Mutations in a minibinder against a GST N-terminal domain protein

The target was a GST N-terminal domain-containing protein from the Bacteroidota/Chlorobiota group, or possibly one domain of it. Its site combined a largely hydrophobic helical face with neighboring strands and loops bearing several acidic side chains.

Target sequence: MITLYRRPDGEEADEIQAALDEMVVAYETETIEGEAARPDDVPTLPALRDDGDVITGAEALREHLDHLCELMAEWDRFQSDACYVDGEGTVC

Starting minibinder, 94 residues: SRLLLMKRVRRAREALEAVDDPLLKKYGRKVLNALENGGDVSVTAMLKFMQRFMEAVAENPGDPKIRRLFRDMRPVLKEAHRQLKQRARELRQQ

Computed backbone of the complex, before any changes:
Amino acid sequence: MITLYRRPDGEEADEIQAALDEMVVAYETETIEGEAARPDDVPTLPALRDDGDVITGAEALREHLDHLCELMAEWDRFQSDACYVDGEGTVC
Amino acid sequence: SRLLLMKRVRRAREALEAVDDPLLKKYGRKVLNALENGGDVSVTAMLKFMQRFMEAVAENPGDPKIRRLFRDMRPVLKEAHRQLKQRARELRQQ
Repeated sequence: MITLYRRPDGEEADEIQAALDEMVVAYETETIEGEAARPDDVPTLPALRDDGDVITGAEALREHLDHLCELMAEWDRFQSDACYVDGEGTVC
Repeated sequence: SRLLLMKRVRRAREALEAVDDPLLKKYGRKVLNALENGGDVSVTAMLKFMQRFMEAVAENPGDPKIRRLFRDMRPVLKEAHRQLKQRARELRQQ
């Protein structure tokens, strides 16, 4: 599960959310309104928790989203082909 | 049917545990565990499994354990992707 930790208002968080929506991936949003509500392992907002790993900071977040997008495109090709080829022949 | 899914998960897990690749095991187990326990499938685990699998094919051409893993894991990965898409629709409606 992907979790987006964000403040109630914020352009960066809105852009991250829009990117996740465009990828059609399951994610939850946790809106943080105060310091006490912020998880100890989430040092700044916005942040993504992806499979337990916390990604924070504008550059790291952008790189992570770009990487997910690339992998989703590779996944579509992988699933569409249904087979792969190695030096011993085709595997179906 | 859930019974068919559990049979496929069991078969895929056997193929996965026969492979001597810790990253394939790590990410494959996460996908299989989510399907077996009814938890949310990790998109990252699914994609990293695919990425590592393609690398393993190149490193070990013709390895029968890797070929078997593809055949047994494929229907499970297809179901995992279907569940991920369904969950995404549910969350968007909230």

All structures and binding outcomes here were computed, and none was measured in an experiment.

In the starting model, the binder's third helix lay along target Leu71, Met72, Trp75 and Phe78, and its fourth stretched from target Tyr84 and Val91 to Val24, Val25 and Ala26. Each mutant was made from, and compared with, the working design, meaning the best one up to that point.

With Asp40 to Met and Ser42 to Lys in place, the binder was predicted to underperform the starting design. In this binder loop, Asp40 had rested against target Met1, and Ser42 had grazed target Met1 and Asp51. The mutant could not be placed reliably on the target, so its contacts offered no explanation, and neither mutation could be singled out.

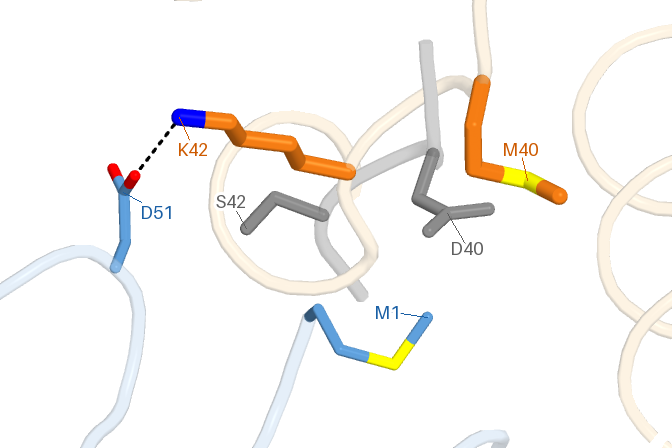
Asp40 to Met and Ser42 to Lys near target Met1 and Asp51, with old side chains gray, new ones orange and target residues blue. These views use one predicted model apiece and draw its polar contacts as dashes; the text counts only contacts that most of the models share.

When the binder carried Leu91 to Phe, its predicted affinity fell. Leu91, near the end of the fourth helix, had sat against target Ala26. A rigid ring may have been too bulky there, though the mutant gave no dependable complex in which to check.

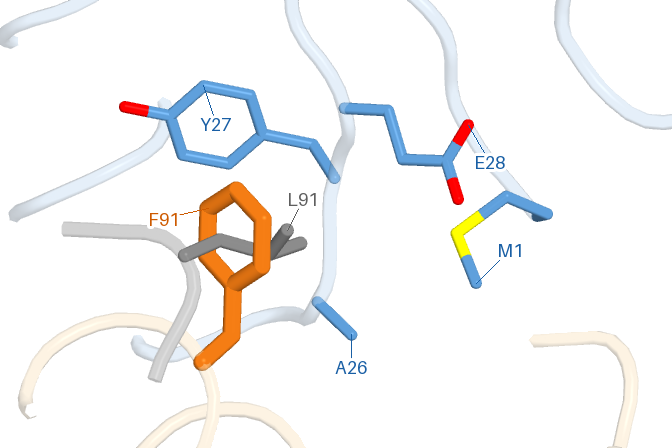
Leu91 to Phe beside target Met1, Ala26, Tyr27 and Glu28.

The Thr44 to Ser form was predicted to grip the target less tightly. Thr44, on the third helix, had both touched and hydrogen-bonded to target Asp50, whereas the mutant's placement was uncertain. Serine keeps the hydroxyl, which suggested that threonine's methyl group mattered, perhaps by filling space or orienting that bond.

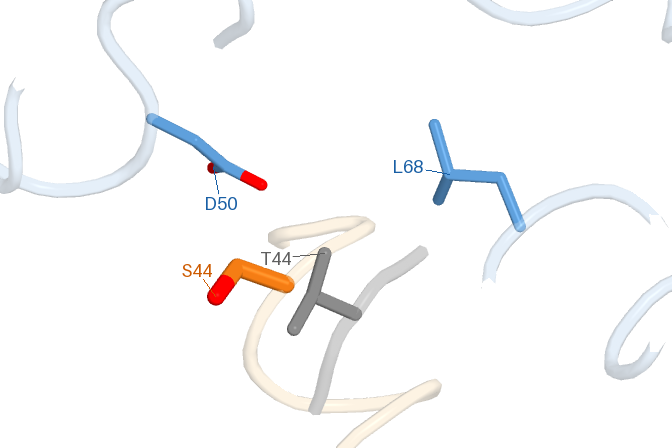
Thr44 to Ser with target Asp50 and Leu68.

With Thr44 to His and Leu77 to Asn, the modelled binder fell short of the working design. Histidine replaced the small partner of target Asp50, and a polar amide replaced the fourth-helix leucine that had leaned on target Trp75. Either could have hurt, and no trustworthy binding arrangement emerged.

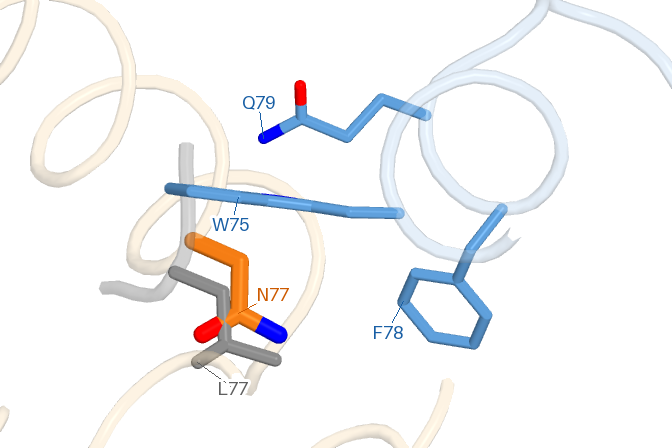
Leu77 to Asn near target Trp75, Phe78 and Gln79.

When the binder carried Met50 to Phe and Phe70 to Lys, its predicted affinity held about steady. Phe50 kept methionine's contacts with target Glu74, Trp75 and Phe78. Lys70 still touched target Phe78 but exchanged Tyr84, Val91 and Cys92 for a salt bridge to Asp81. Elsewhere, the binder's first helix reached target Asp86 and Glu88, while binder Met46 and Leu47 left target Trp75. Gains and losses may have cancelled, and the pair was not kept.

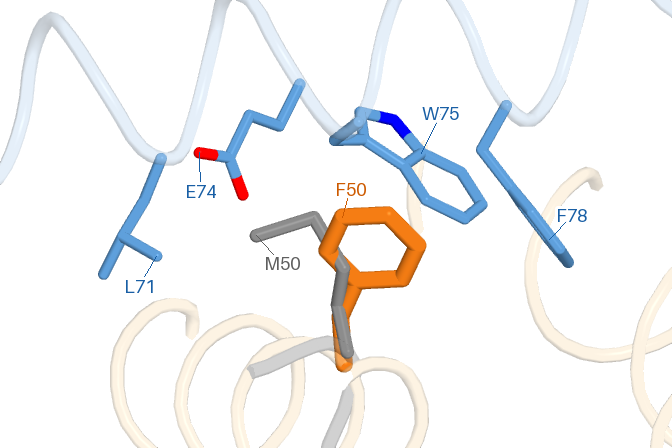
Met50 to Phe among target Leu71, Glu74, Trp75 and Phe78, with the old binder laid onto the new pose.

The form with Phe70 to Ile and Leu77 to Tyr had a weaker predicted grip. Phe70 had nestled among target Phe78, Tyr84, Val91 and Cys92. Isoleucine might have underfilled that space, or tyrosine crowded target Trp75, but the complex was too uncertain to tell.

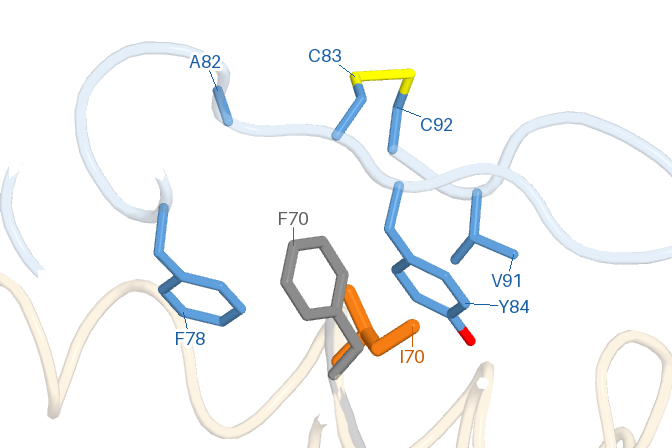
Phe70 to Ile near target Phe78, Tyr84, Val91 and Cys92, with the mutant laid onto the earlier design's pose.

With Val43 to Ile and Met46 to Phe, the binder was predicted to roughly match the working design. On the third helix, Ile43 kept target Ile2 and added Val25, while Phe46 met target Trp75 as methionine had. Binder Leu47, Met50 and Phe53 lost their contacts with target Trp75, Glu74 and Tyr84, respectively. The extra bulk seemed only to redistribute the packing, and the starting sequence remained the working design.

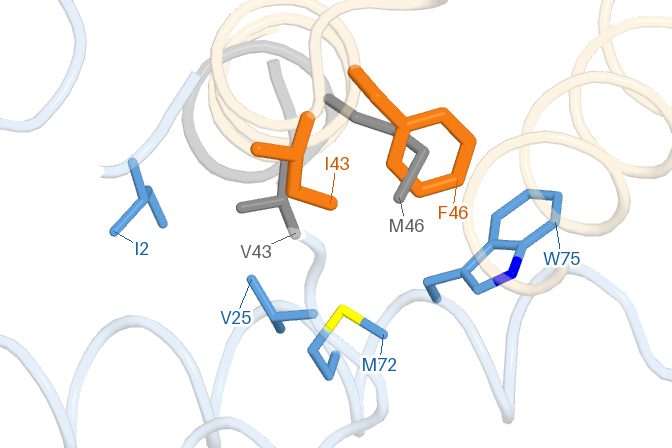
Val43 to Ile and Met46 to Phe with target Ile2, Val25, Met72 and Trp75.

When the binder carried Leu84 to Ile, its predicted affinity rose sharply, and this became the working design. Local contacts did not explain the gain, since either fourth-helix side chain only brushed target Val24, Val25 and Ala26. Farther off, binder Ser42 gained a hydrogen bond to target Asp51 and binder Arg92 a salt bridge to target Asp21, while binder Arg67 lost its bond to the backbone of target Thr90. Branching closer to the backbone may have subtly reseated the helix.

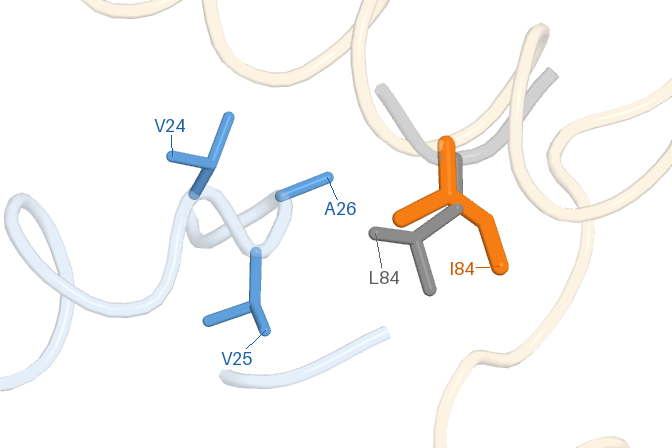
Leu84 to Ile beside target Val24, Val25 and Ala26.

The form with Lys48 to Phe and Met50 to Phe was predicted to grip more tightly, and both mutations were carried forward. Lys48 had made no consistent contact, but Phe48 lay against target His67, Leu68 and Leu71, a surface well suited to an aromatic ring. Phe50 retained target Glu74, Trp75 and Phe78. The binder also shifted, bringing its first helix to target Asp86 and Glu88, while binder Ser42 released target Asp51 and binder Met46 and Leu47 left target Trp75. Phe48 was a plausible source of the gain, but it was never tested alone.

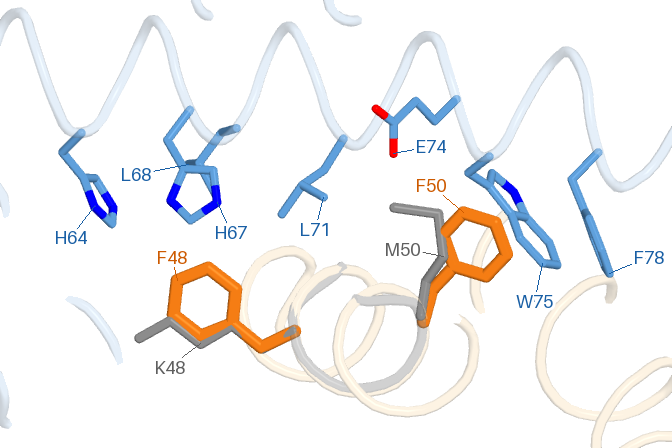
Lys48 to Phe and Met50 to Phe along target His67, Leu68, Leu71, Glu74, Trp75 and Phe78, with the old binder laid onto the new pose.

With Leu47 to Trp and Ala88 to Phe, the binder was predicted to fall far below the working design. Leu47 had fitted among target Leu68, Leu71 and Met72, and Ala88 had lain close to target Val24, Val25 and Ala26. No convincing complex formed, probably because one or both rings overfilled a snug space.

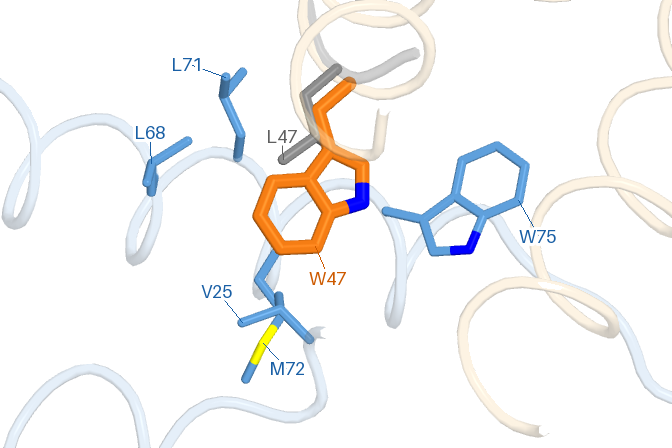
Leu47 to Trp among target Val25, Leu68, Leu71, Met72 and Trp75.

When the binder carried Gln51 to Glu, its computed affinity hardly moved. Either third-helix side chain hydrogen-bonded to target His67 and touched Leu71. The two have similar shapes and both accept hydrogen bonds, so the charge apparently added little. Glutamine stayed.

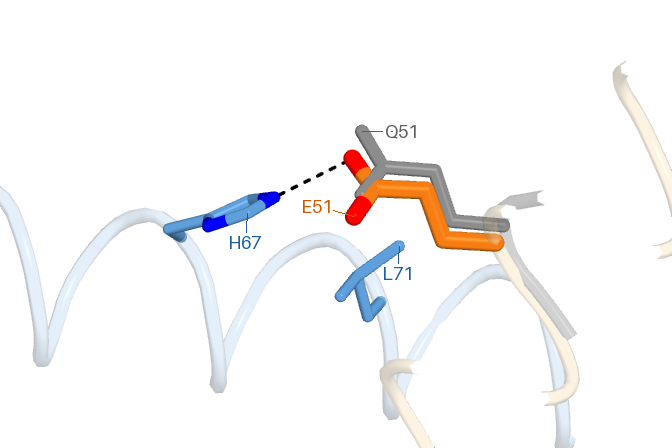
Gln51 to Glu with target His67 and Leu71.

The Pro75 to Thr form was predicted to grip about as tightly as the working design and was not kept. Both residues touched target Val91 from the fourth helix. Binder Lys78 gained target Gln79, while binder Arg8 and Arg11 lost packing against target Glu88. Removing a proline can relieve a helix, but no benefit showed here.

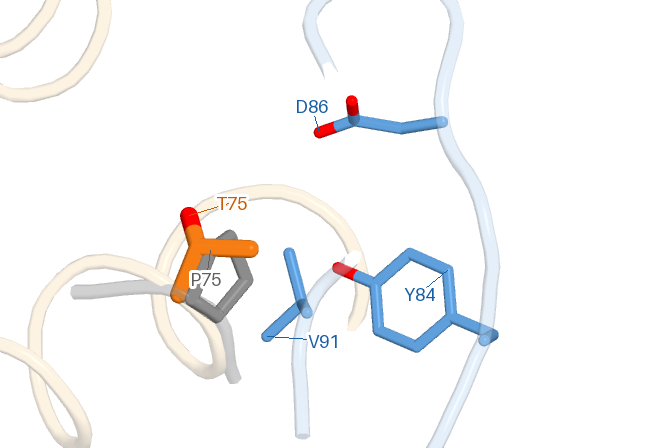
Pro75 to Thr near target Tyr84, Asp86 and Val91.

With Asp40 to Val in place, the modelled binder came out about level with the working design. Valine met target Met1 just as aspartate had, suggesting that this loop contact did not depend on charge. Aspartate was retained.

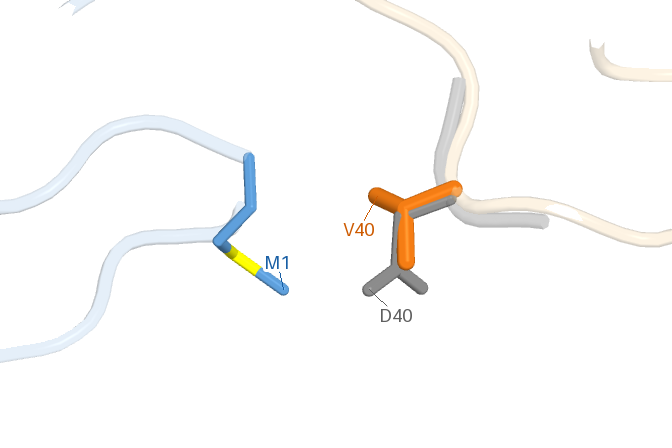
Asp40 to Val beside target Met1.

When the binder carried Lys7 to Leu and Leu47 to Ala, its predicted affinity dropped steeply. Ala47 still reached target Leu71 but no longer Leu68 or Met72. Leu7 lost lysine's contact with target Glu88, and binder Leu4 and Arg8 also left that acidic patch. New contacts from binder Val43, Thr44 and Met46 to the target helix did not compensate. A hydrophobic gap at binder position 47 seemed a likely cause, although the mutations were not separated.

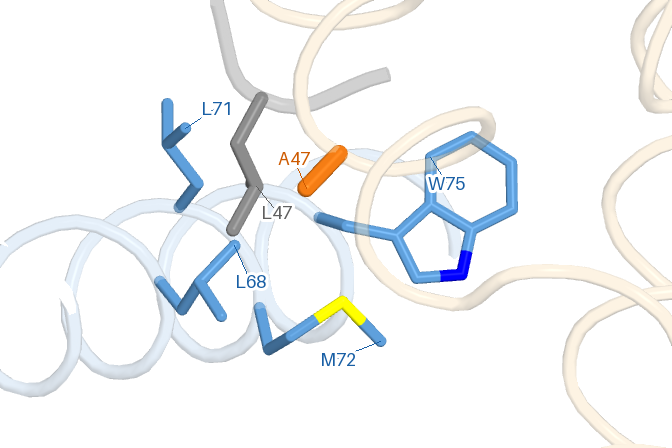
Leu47 to Ala with target Leu68, Leu71, Met72 and Trp75.

The form with Leu4 to Asp and Ala88 to Ser had much the same predicted grip and was set aside. Ser88 was small enough to stay against target Val24 and Val25, and it hydrogen-bonded to the latter's backbone. Asp4 lost leucine's contact with target Glu88, possibly through charge repulsion, and binder Lys7 and Arg8 lost their contacts there too. Either those first-helix contacts were worth little or the new bond offset them.

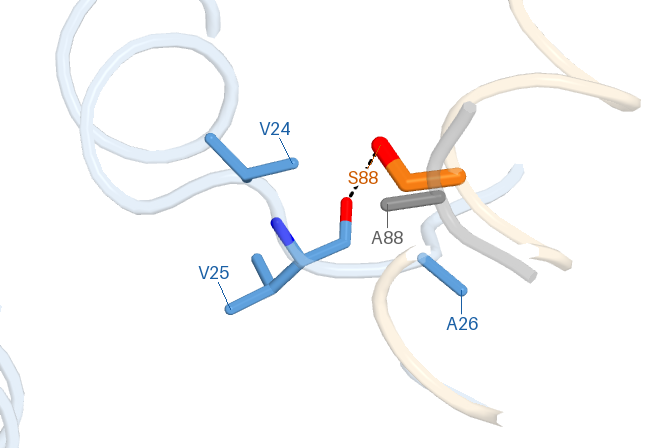
Ala88 to Ser beside target Val24, Val25 and Ala26.

With Arg92 to Asp, the binder was predicted to trail the working design. Arg92 had formed a salt bridge with target Asp21 and lain against Tyr27, whereas Asp92 found no lasting partner. Binder Lys85 and Ala88 also lost target Val24 and Ala26, respectively. A long, positive side chain apparently helped hold down this end of the fourth helix.

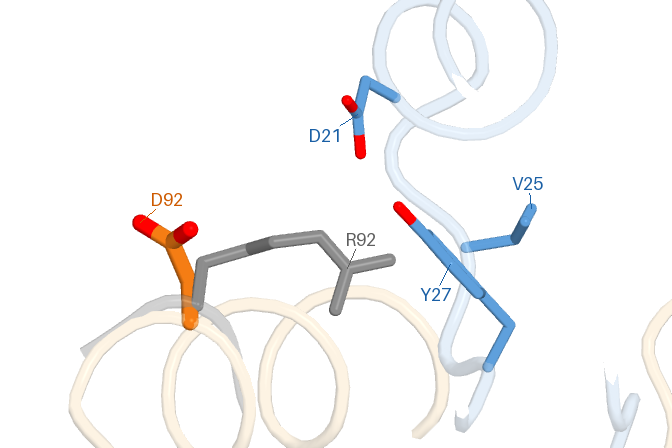
Arg92 to Asp with target Asp21, Val25 and Tyr27.

When the binder carried Asp40 to Phe and Thr44 to Leu, its computed affinity fell a long way. Phe40 still touched target Met1. Leu44 touched target Asp50 and Leu68 but could not supply threonine's hydrogen bond. Covering a carboxylate with a nonpolar group is generally costly, which could explain the loss, though Phe40 may have contributed.

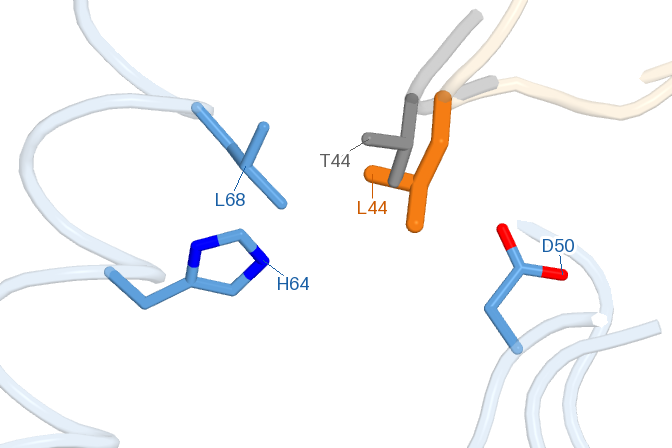
Thr44 to Leu near target Asp50, His64 and Leu68.

The form with Arg74 to Tyr and Lys78 to Tyr was predicted to hold the target about as tightly as the working design. On the fourth helix, Arg74 had touched target Tyr84, and Tyr74 added target Trp75, Phe78, Ala82 and Val91. Binder Tyr78 kept lysine's contact with target Cys92, hydrogen-bonded to its backbone and reached Val91. The binder's first helix meanwhile lost packing against target Glu88, perhaps offsetting the broader aromatic contact. Neither tyrosine was kept.

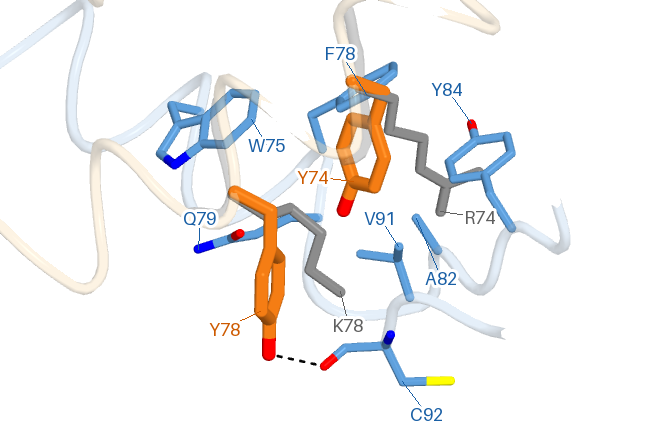
Arg74 to Tyr and Lys78 to Tyr among target Trp75, Phe78, Ala82, Tyr84, Val91 and Cys92.

The best design overall carried Leu84 to Ile, Lys48 to Phe and Met50 to Phe. It was predicted to bind far better than the start, with a confidently modelled interface.

Final sequence: SRLLLMKRVRRAREALEAVDDPLLKKYGRKVLNALENGGDVSVTAMLFFFQRFMEAVAENPGDPKIRRLFRDMRPVLKEAHRQIKQRARELRQQ

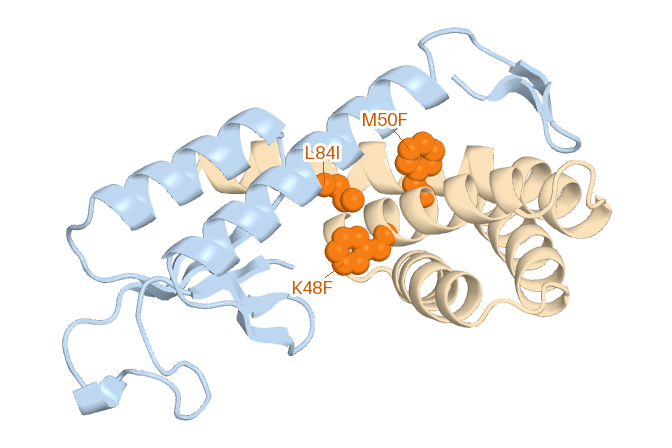
The whole final complex, with the target pale blue, the binder pale orange and side chains that differ from the start as orange spheres.

Taken together, the predictions favored a well-fitted hydrophobic surface against the target helix from His67 to Phe78. On the binder, that meant leucine at 47 and phenylalanines at 48 and 50, supported by Phe70, Leu77 and a hydrogen bond from His81 to target Trp75. Against the target loop from Val24 to Ala26, they favored isoleucine over leucine at binder position 84, a small residue at 88, and leucine over phenylalanine at 91. The preferred polar partners were binder Thr44 for target Asp50 and binder Arg92 for target Asp21.

The predictions argued against reversing the charge at binder position 92 or replacing Thr44, even with serine. Tryptophan or alanine at 47, asparagine or tyrosine at 77, isoleucine at 70 and phenylalanine at 88 also looked best avoided, though each was seen only alongside another mutation. Binder positions 40, 51, 74, 75 and 78 tolerated some change without a predicted gain, so the target seemed to reward side chains of fitting size and chemistry more than added contact alone.